# An antibody Fv against cerebellin 2

The site on cerebellin 2 poses a problem of mixed chemistry. Its strands and loops place lysines and acidic residues beside small polar groups, a histidine, a tyrosine and a few aliphatic side chains. An antibody has to cover the nonpolar surfaces while offering partners to the charged and polar groups it shields from water.

The target sequence, from the cerebellin 2 precursor of jawed vertebrates: LSLFVFQVLVNIGNHFDLASSIFVAPRKGIYSFSFHVVKVYNRQTIQVSLMQNGYPVISAFAGDQDVTREAASNGVLLHMEREDKVHLKLERGNLMGGWKYSTFSGFLVFPL

The starting Fv: VH: QVQLQQSDAELVKPGASVKISCKASGYTFANDEIHWAKQKPEQGLEWIGYITLGSGTTKYNEKFKGKATLTADKSSSTAYMQLNSLTSEDSAVYFCKRHYEDHWGQGTTLTVSS VL: DIQMTQSPASLSVSVGETVTITCRASENVRRFLAWYQQKQGKSPQLLVYAASTLADGVPSRFSGSGSGTQYSLKINSLQSEDFGSYYCQHESRSPHTFGGGTRLEIK

Backbone model:
């Protein structure tokens, strides 16, 4: 399952499509992405993948028998071509969405 | 478990239009893409294009621009492909597929004959 | 458009043999490449994605490899249920073209 982001704080150039929560690279370059996810339910496993062009690149996993608000994060530098797509996919579990819990960030590090 | 159910086979006359549906059961997300492919009998697969459910954004294989129109209804988790100005070359099985998971519809057979 | 040249177009082999199917892309597809199996009258089923990652439930006798413009699907110790058609598809950029297919037949 794919992750949907509720609130956008910064979207310079509108390269993050608000309706789909997909980032589309406006140019070739090296991009940085990071995400931080918080699980909702006790004894629930969460797994989130960062997807490039529909294929998983990196993932984060959290699971605990006793903790309901555990978090996982991961980050990566990606070589992207113009029009490549990046988004988060919720592979397992439920995320703590809305105000100030789960986040997804990205920026162009170096144009090529 | 997400499954895709396509509409029934169609027998139509040249010049007509047809609208094939692809309904996703289960939970769908705004960044889900529904892709479409064409397969003529005993032949290979051709990619037609996709629609992103949350935005309605489409991408088309240039070969199918003007022939195919992709739409979606988020509230029912259903994607549609309309094929216009049908000829015998449009006779094929058409598949939908949910891009971020390996779930294909069962296929919809279209037969265009006079 | 990126052209996908798949070979061989057909292959007649016996159970227990090892088979390799190749796809050549007209430009680098950066391992955004999938392999599908299609049985007669059925929908395609994913075997491999990201060039070399097996899809869930796919037997380990299947393997994918390659990078850049050259990719392969290998089937070790062919089983009777492996006969059918095989397709590669890239997703490096639009359009997401398929290879021409390989029909794998029992000898």
């Amino acid at each position: 399952l794919s992750l949907f982001v509720f609130q956008v704080l910064v979207n310079i150039g509108n390269h993050f499509d608000l309706a789909s929560s997909i980032f589309v690279a406006p140019r070739k370059g090296i991009y940085s992405f990071s995400f931080h996810v918080v699980k909702v339910y006790n004894r629930q496993t969460i797994q989130v993948s960062l997807m490039q062009n529909g294929y998983p690149v990196i993932s984060a996993f959290a699971g605990d028998q006793d903790v309901t608000r555990e978090a996982a994060s991961n980050g990566v530098l990606l070589h992207m071509e113009r029009e490549d797509k990046v988004h988060l996919k919720l592979e397992r579990g439920n995320l703590m969405g809305g105000w100030k819990y789960s986040t997804f960030s990205g920026f162009l590090v170096f144009p090529l | 478990q997400v499954q895709l159910q396509q509409s029934d086979a169609e027998l139509v006359k040249p010049g007509a239009s047809v609208k094939i549906s692809c309904k996703a059961s289960g939970y769908t997300f705004a960044n889900d893409e529904i892709h479409w492919a064409k397969q003529k009998p005993e032949q290979g697969l051709e990619w037609i294009g996709y629609i992103t459910l949350g935005s309605g954004t489409t991408k088309y294989n240039e070969k199918f621009k003007g022939k195919a129109t992709l739409t979606a209804d988020k509230s029912s988790s259903t994607a549609y492909m309309q094929l216009n100005s049908l000829t015998s070359e449009d006779s094929a099985v058409y598949f939908c597929k949910r891009h971020y998971e390996d779930h294909w519809g069962q296929g919809t057979t279209l037969t265009v004959s006079s | 458009d990126i052209q996908m040249t798949q070979s061989p177009a057909s292959l007649s082999v016996s159970v227990g043999e090892t088979v390799t199917i190749t796809c050549r892309a007209s430009e680098n597809v950066r391992r955004f490449l999938a392999w599908y199996q299609q049985k007669q009258g059925k929908s395609p089923q994913l075997l491999v994605y990201a060039a070399s990652t097996l899809a869930d439930g796919v037997p380990s006798r299947f393997s994918g490899s390659g990078s850049g413009t050259q990719y392969s699907l290998k089937i070790n110790s062919l089983q009777s249920e492996d006969f059918g058609s095989y397709y590669c598809q890239h997703e490096s950029r639009s359009p997401h073209t398929f290879g021409g297919g390989t029909r794998l037949e029992i000898k």

Residues are numbered sequentially along each chain, not by an antibody convention. All structures here are predicted, and each outcome comes from comparing modelled interfaces rather than from measurement. Every mutant is built on the current lead and judged against it, beginning with the starting Fv.

## CDR-H1 and the His87 patch

Heavy-chain N31I underperforms the starting Fv in silico by a wide margin. Asn31 hydrogen-bonds to target Ser2, His87 and the Leu3 backbone, and rests against Ser20 and Ile22. The mutant cannot be placed reliably on the target. Isoleucine has no side-chain donor or acceptor and branches close to the backbone, so it probably gives up the polar network without fitting well enough to compensate. The mutation is dropped.

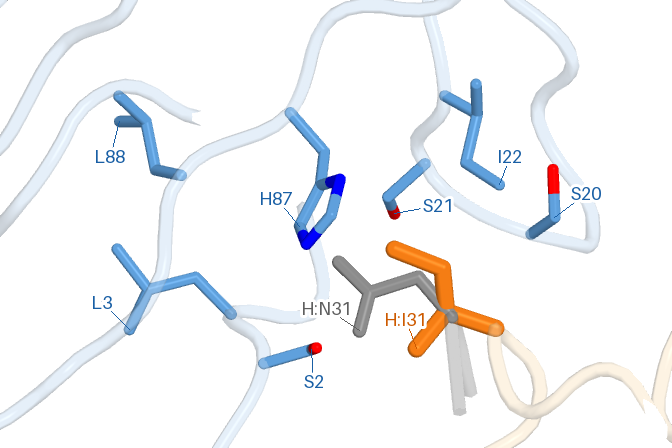
Heavy-chain N31I near target Ser2, Leu3, Ser20, Ile22 and His87, with the old side chain gray, the new one orange and target residues blue. In every panel, a dashed line is a polar contact in that particular model; some don't hold up in repeat predictions, and the text doesn't count them.

Combining heavy-chain N31D and Y100L with light-chain S92G is expected to reduce affinity sharply. Aspartate keeps the shape of Asn31 but swaps its amide donor for a negative charge. Leucine lacks the hydroxyl of Tyr100, a CDR-H3 residue that hydrogen-bonds to target His87 and lies against Gly54 and Lys89. Light-chain Ser92 only grazes target Asn53 and Asp84. No dependable complex emerges, and the loss cannot be assigned to any one mutation.

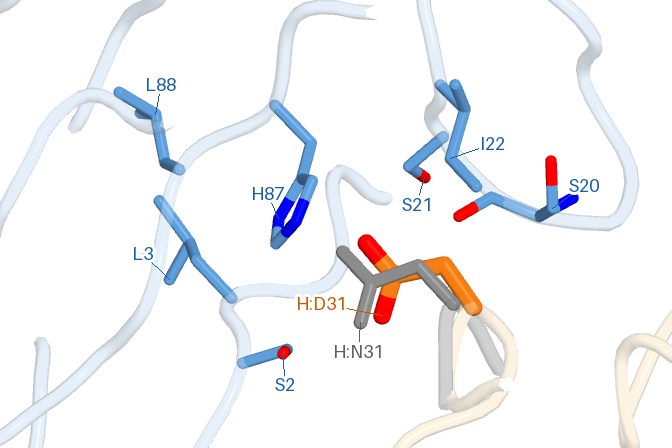
Heavy-chain N31D, overlaid on the earlier design's pose, near target Ser2, Ser20, Ile22 and His87.

A mutant carrying heavy-chain N31D and S55F with light-chain E91D also underperforms heavily in silico. Besides altering the Asn31 network, it puts a large ring in CDR-H2, where Ser55 just brushes target Asp17, Ala19 and Ser20. It also shortens the CDR-L3 acid that hydrogen-bonds to target Tyr55. Its binding geometry is uncertain, and lost hydrogen bonds or crowding could each be responsible. Neither triple mutant is kept.

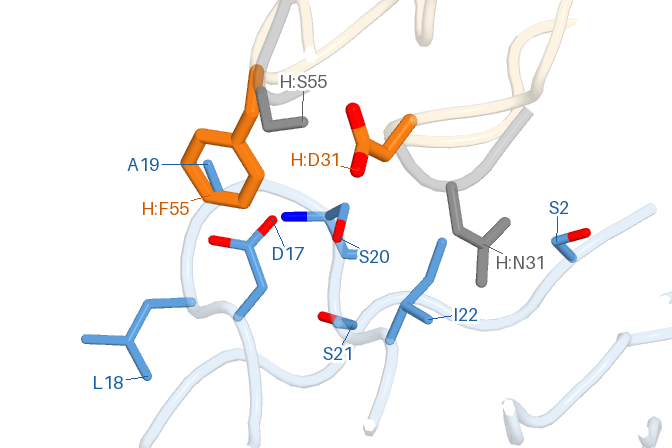
Heavy-chain N31D and S55F, overlaid on the earlier design's pose, near target Ser2, Asp17, Ala19, Ser20 and Ile22.

## The aromatic contacts of both chains

Heavy-chain S55V with Y100E brings a large drop in predicted affinity. Valine adds a branched nonpolar group where Ser55 makes little contact. Glutamate might seem a natural partner for target Lys89, but it removes the ring covering Gly54 and His87, and the model finds no convincing arrangement. Placing a charge on that patch may be costly, although the valine could contribute too. The pair is discarded.

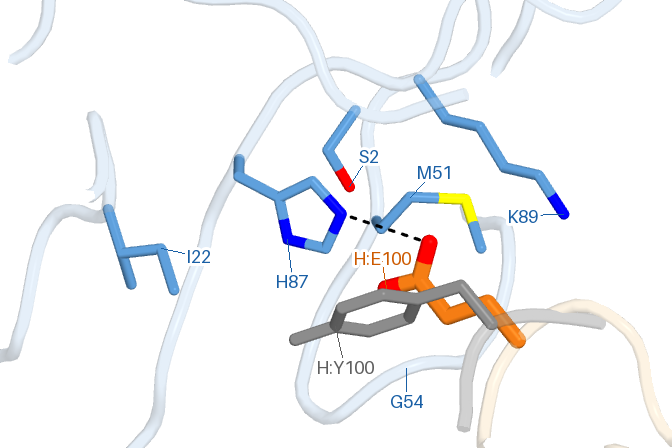
Heavy-chain Y100E near target Gly54, His87 and Lys89.

Light-chain F32Y on its own strongly underperforms in silico. Phe32, in CDR-L1, sits against target Gln52, Asn53 and Tyr55. The mutation adds only a hydroxyl, yet the predicted complex becomes unreliable. The original contacts do not explain so large an effect, and the starting Fv remains the current lead.

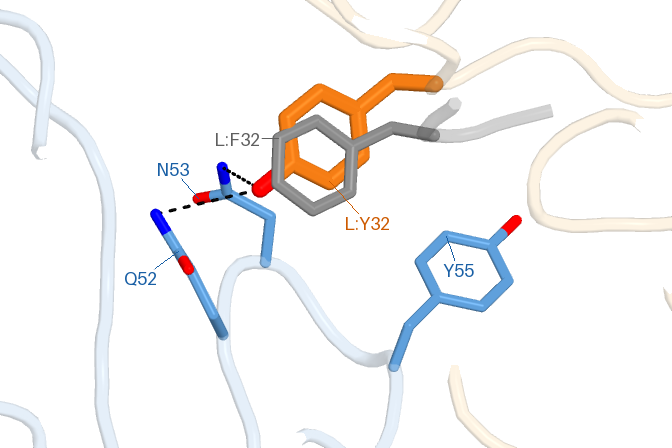
Light-chain F32Y beside target Gln52, Asn53 and Tyr55.

Heavy-chain F29Q and N31Y together with light-chain F32Y outperform the starting Fv in silico. Tyr31 gives up the hydrogen bonds of asparagine, lies against target Ile22, His87 and Lys89, and forms a backbone-to-backbone hydrogen bond with Ser20. Gln29 keeps the contact Phe29 made with target Leu1 but loses Ser2. Light-chain Tyr32 hydrogen-bonds to target Asn53 and stays against Tyr55. Elsewhere, heavy-chain Ala30 leaves target Phe4, and light-chain Tyr49 leaves Pro56.

A broad ring at heavy-chain position 31 may make up for the polar network in a way isoleucine cannot, though no mutant isolates this. Since F32Y is unfavorable alone, its effect evidently depends on the heavy-chain changes, perhaps through a small shift in how the Fv sits. All three mutations pass into the current lead.

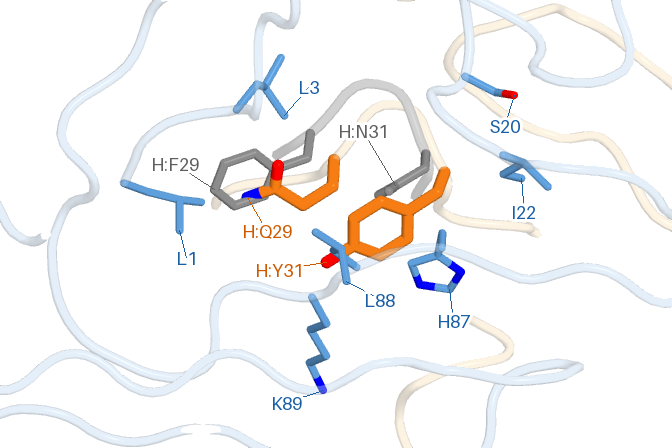
Heavy-chain N31Y and F29Q near target Leu1, Leu3, Ser20, Ile22, His87 and Lys89.

Heavy-chain Y100F leaves predicted affinity essentially unchanged. In the current lead, Tyr100 touches target Gly54 and His87 without its earlier hydrogen bonds, and Phe100 retains the Gly54 contact. The hydroxyl appears dispensable in this setting. With no gain, tyrosine stays.

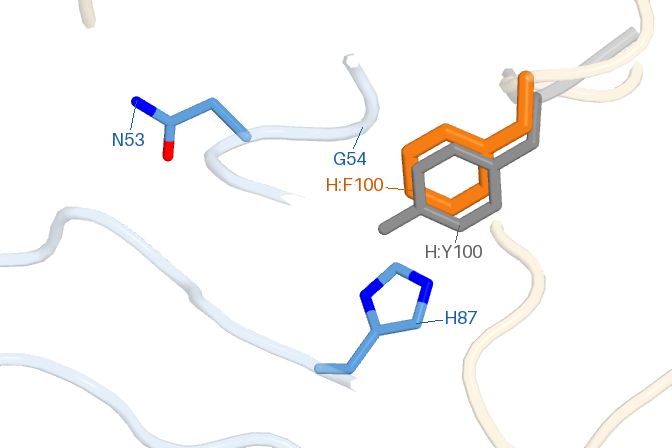
Heavy-chain Y100F near target Asn53, Gly54 and His87.

The heavy-chain pair Q29L and Y100H is expected to reduce affinity. Leu29 loses the contact with target Leu1 and only skims Leu3. His100 leaves His87, lies against Gly54 and Tyr55, and hydrogen-bonds to the Gly54 backbone. That new bond is not enough to offset the other changes, but either mutation could be the costly one. Neither is retained.

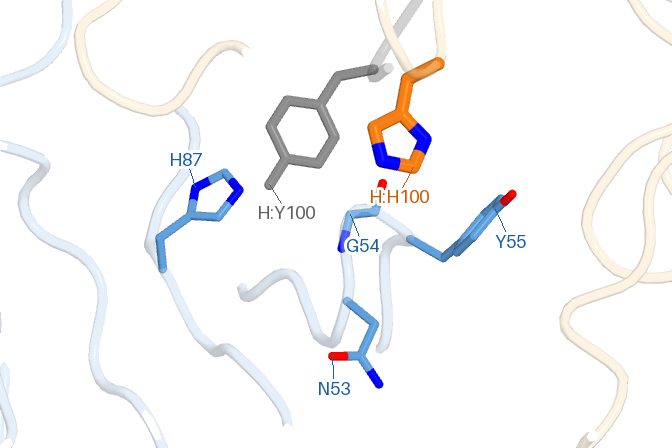
Heavy-chain Y100H near target Gly54, Tyr55 and His87.

## The rim at CDR-H2 and CDR-L1

With heavy-chain G54I, the Fv falls far below the current lead in silico. Gly54, in CDR-H2, makes only a glancing contact with target Ala19, and the mutant has no well-defined placement. Glycine allows tight turns and close approach, so a bulky, branched replacement may distort the loop or collide with the target. Glycine is kept.

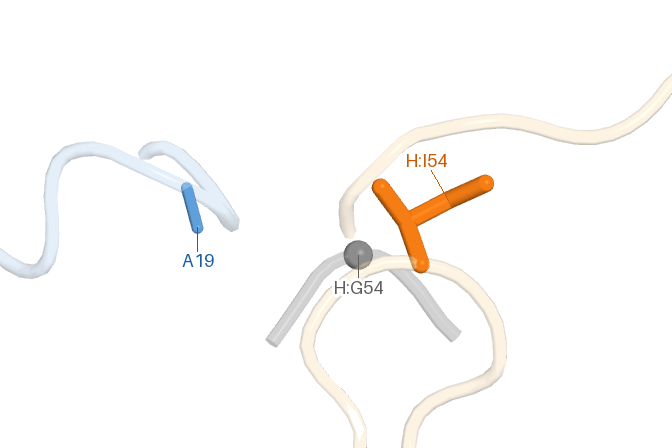
Heavy-chain G54I beside target Ala19.

Light-chain R30P is predicted to reduce affinity greatly. Arg30 forms a salt bridge with target Asp84 and lies along Glu81, matching a positive charge to an acidic patch. Proline removes both the charge and the reach, and it constrains the CDR-L1 backbone. Any of these could explain why no credible complex is modelled, and the mutant is set aside.

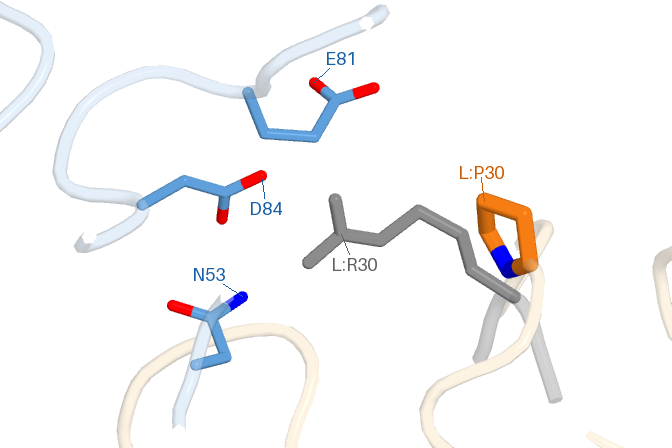
Light-chain R30P near target Asn53, Glu81 and Asp84.

Pairing heavy-chain Y31F with light-chain R30M underperforms severely in silico. Phenylalanine keeps the ring that covers target Ile22, His87 and Lys89 but lacks the hydroxyl. Methionine keeps much of arginine's length but cannot form a salt bridge with Asp84. The prediction settles on no trustworthy orientation. The lost charge is a plausible cause, though the role of the hydroxyl remains unresolved, and the current lead stands.

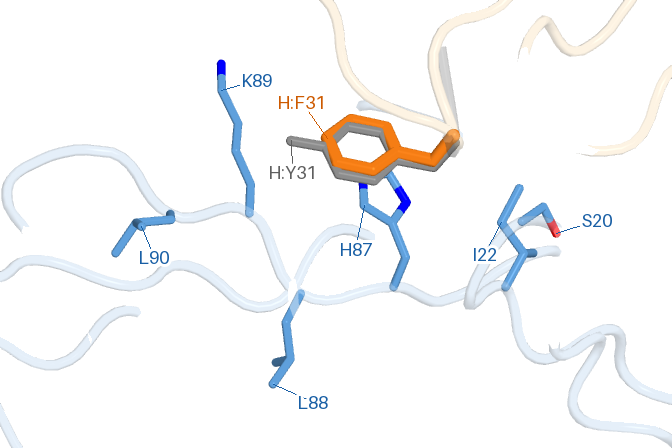
Heavy-chain Y31F, overlaid on the earlier design's pose, near target Ser20, Ile22, His87 and Lys89.

For light-chain R30H, the expected loss of affinity is again large. Histidine is shorter than arginine and mostly uncharged at neutral pH, making it a poor substitute opposite target Glu81 and Asp84. This complex is also too uncertain to show new contacts. Taken together, the replacements suggest that the patch favors a long, positively charged side chain, and Arg30 stays.

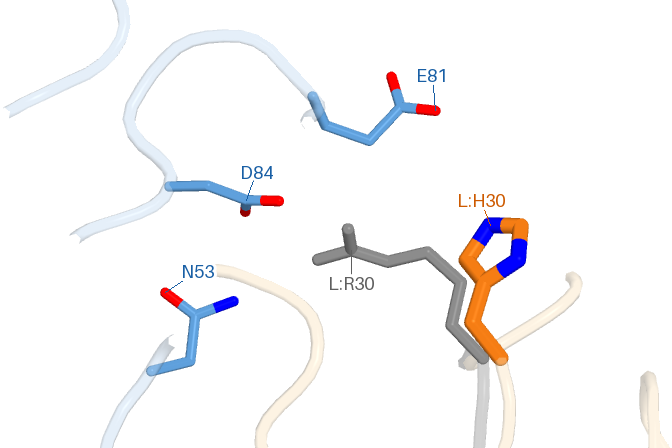
Light-chain R30H, overlaid on the earlier design's pose, near target Asn53, Glu81 and Asp84.

## Around target Tyr55 and Lys85

Heavy-chain Y100L performs on a par with the current lead in silico. Leucine keeps the contact with target Gly54 and exchanges His87 for Tyr55. In this background, nonpolar bulk seems sufficient without an aromatic ring. The earlier triple mutant containing Y100L was built on the starting Fv, where Tyr100 made hydrogen bonds, so this result does not settle what happened there. Tyrosine is retained.

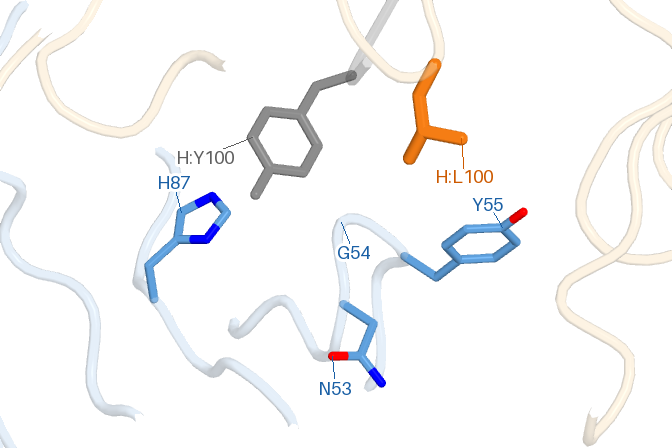
Heavy-chain Y100L near target Gly54, Tyr55 and His87.

Heavy-chain E33D is expected to enhance affinity. Both acids form a salt bridge with target Lys85 from CDR-H1, while heavy-chain Tyr100 shifts its contact from target Gly54 to Pro56. Aspartate is one methylene shorter, so it may hold the same ion pair with less flexibility to lose, or let the Fv settle slightly differently. The mutation joins the current lead.

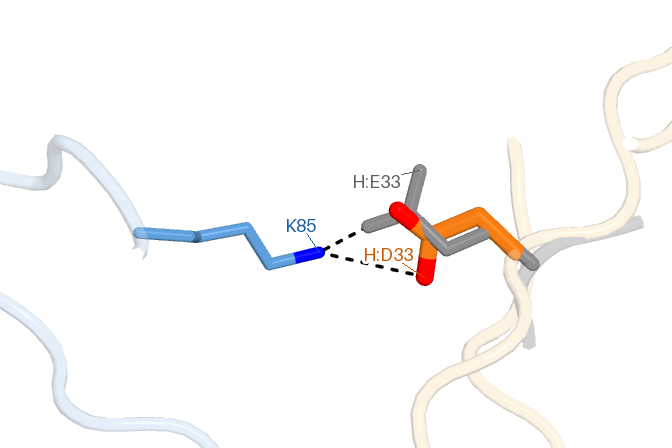
Heavy-chain E33D beside target Lys85.

Heavy-chain T28F with light-chain A50L outperforms the current lead in silico. Neither threonine nor phenylalanine at position 28 touches the target consistently. In CDR-L2, Ala50 has no steady contact in the current lead, whereas the longer Leu50 reaches target Tyr55. Added nonpolar contact with that ring is the likelier explanation, although an indirect effect of Phe28 cannot be excluded. Both mutations are carried forward.

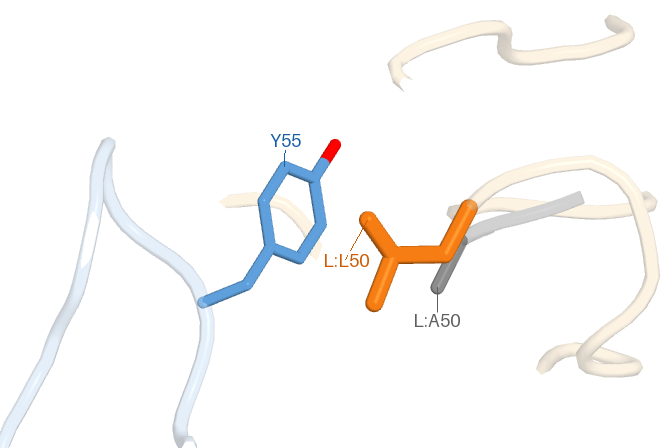
Light-chain A50L beside target Tyr55.

## The assembled interface

The best design carries heavy-chain T28F, F29Q, N31Y and E33D with light-chain F32Y and A50L. It far outperforms the starting Fv in silico, and its interface is predicted with confidence.

The final Fv: VH: QVQLQQSDAELVKPGASVKISCKASGYFQAYDDIHWAKQKPEQGLEWIGYITLGSGTTKYNEKFKGKATLTADKSSSTAYMQLNSLTSEDSAVYFCKRHYEDHWGQGTTLTVSS VL: DIQMTQSPASLSVSVGETVTITCRASENVRRYLAWYQQKQGKSPQLLVYLASTLADGVPSRFSGSGSGTQYSLKINSLQSEDFGSYYCQHESRSPHTFGGGTRLEIK

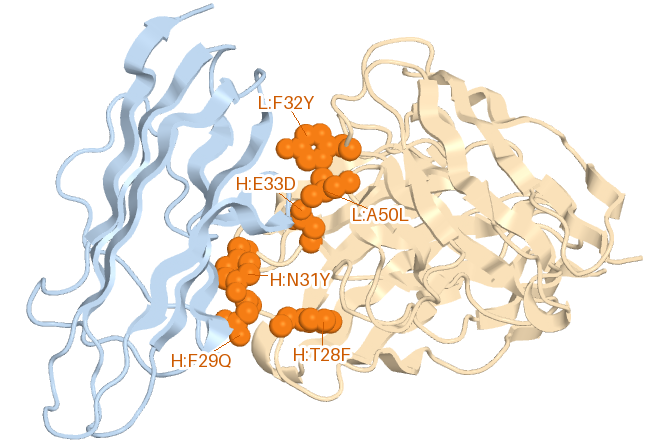
The whole final complex, with the target pale blue, the Fv pale orange and side chains that differ from the start as orange spheres.

The predictions favor opposite charges facing the target's charged residues. Light-chain Arg30 pairs with Asp84, and a short acid at heavy-chain position 33 pairs with Lys85, which also hydrogen-bonds to heavy-chain Tyr50 and Thr52. In the final model, heavy-chain Lys59 and Glu101 add salt bridges to target Glu83 and Lys89, though neither position is tested by mutation.

The nonpolar patches appear to want broad coverage. Heavy-chain Tyr31 spans target Leu3, Ile22, His87 and Lys89. Target Tyr55 is surrounded by light-chain Tyr32, Tyr49, Leu50 and Glu91 and by heavy-chain Tyr100, with Glu91 hydrogen-bonding to it and Tyr32 to neighboring Asn53. Heavy-chain position 100 accepts tyrosine, phenylalanine or leucine in the background where they are compared.

The predictions disfavor losing the light-chain Arg30 charge, putting isoleucine at heavy-chain position 31 or 54, and introducing light-chain Tyr32 without its accompanying heavy-chain changes. Acids at heavy-chain positions 31 and 100 appear only in poorly performing combinations, so they warrant caution. Overall, the models favor keeping the salt bridges while extending aromatic and aliphatic contact around target His87 and Tyr55.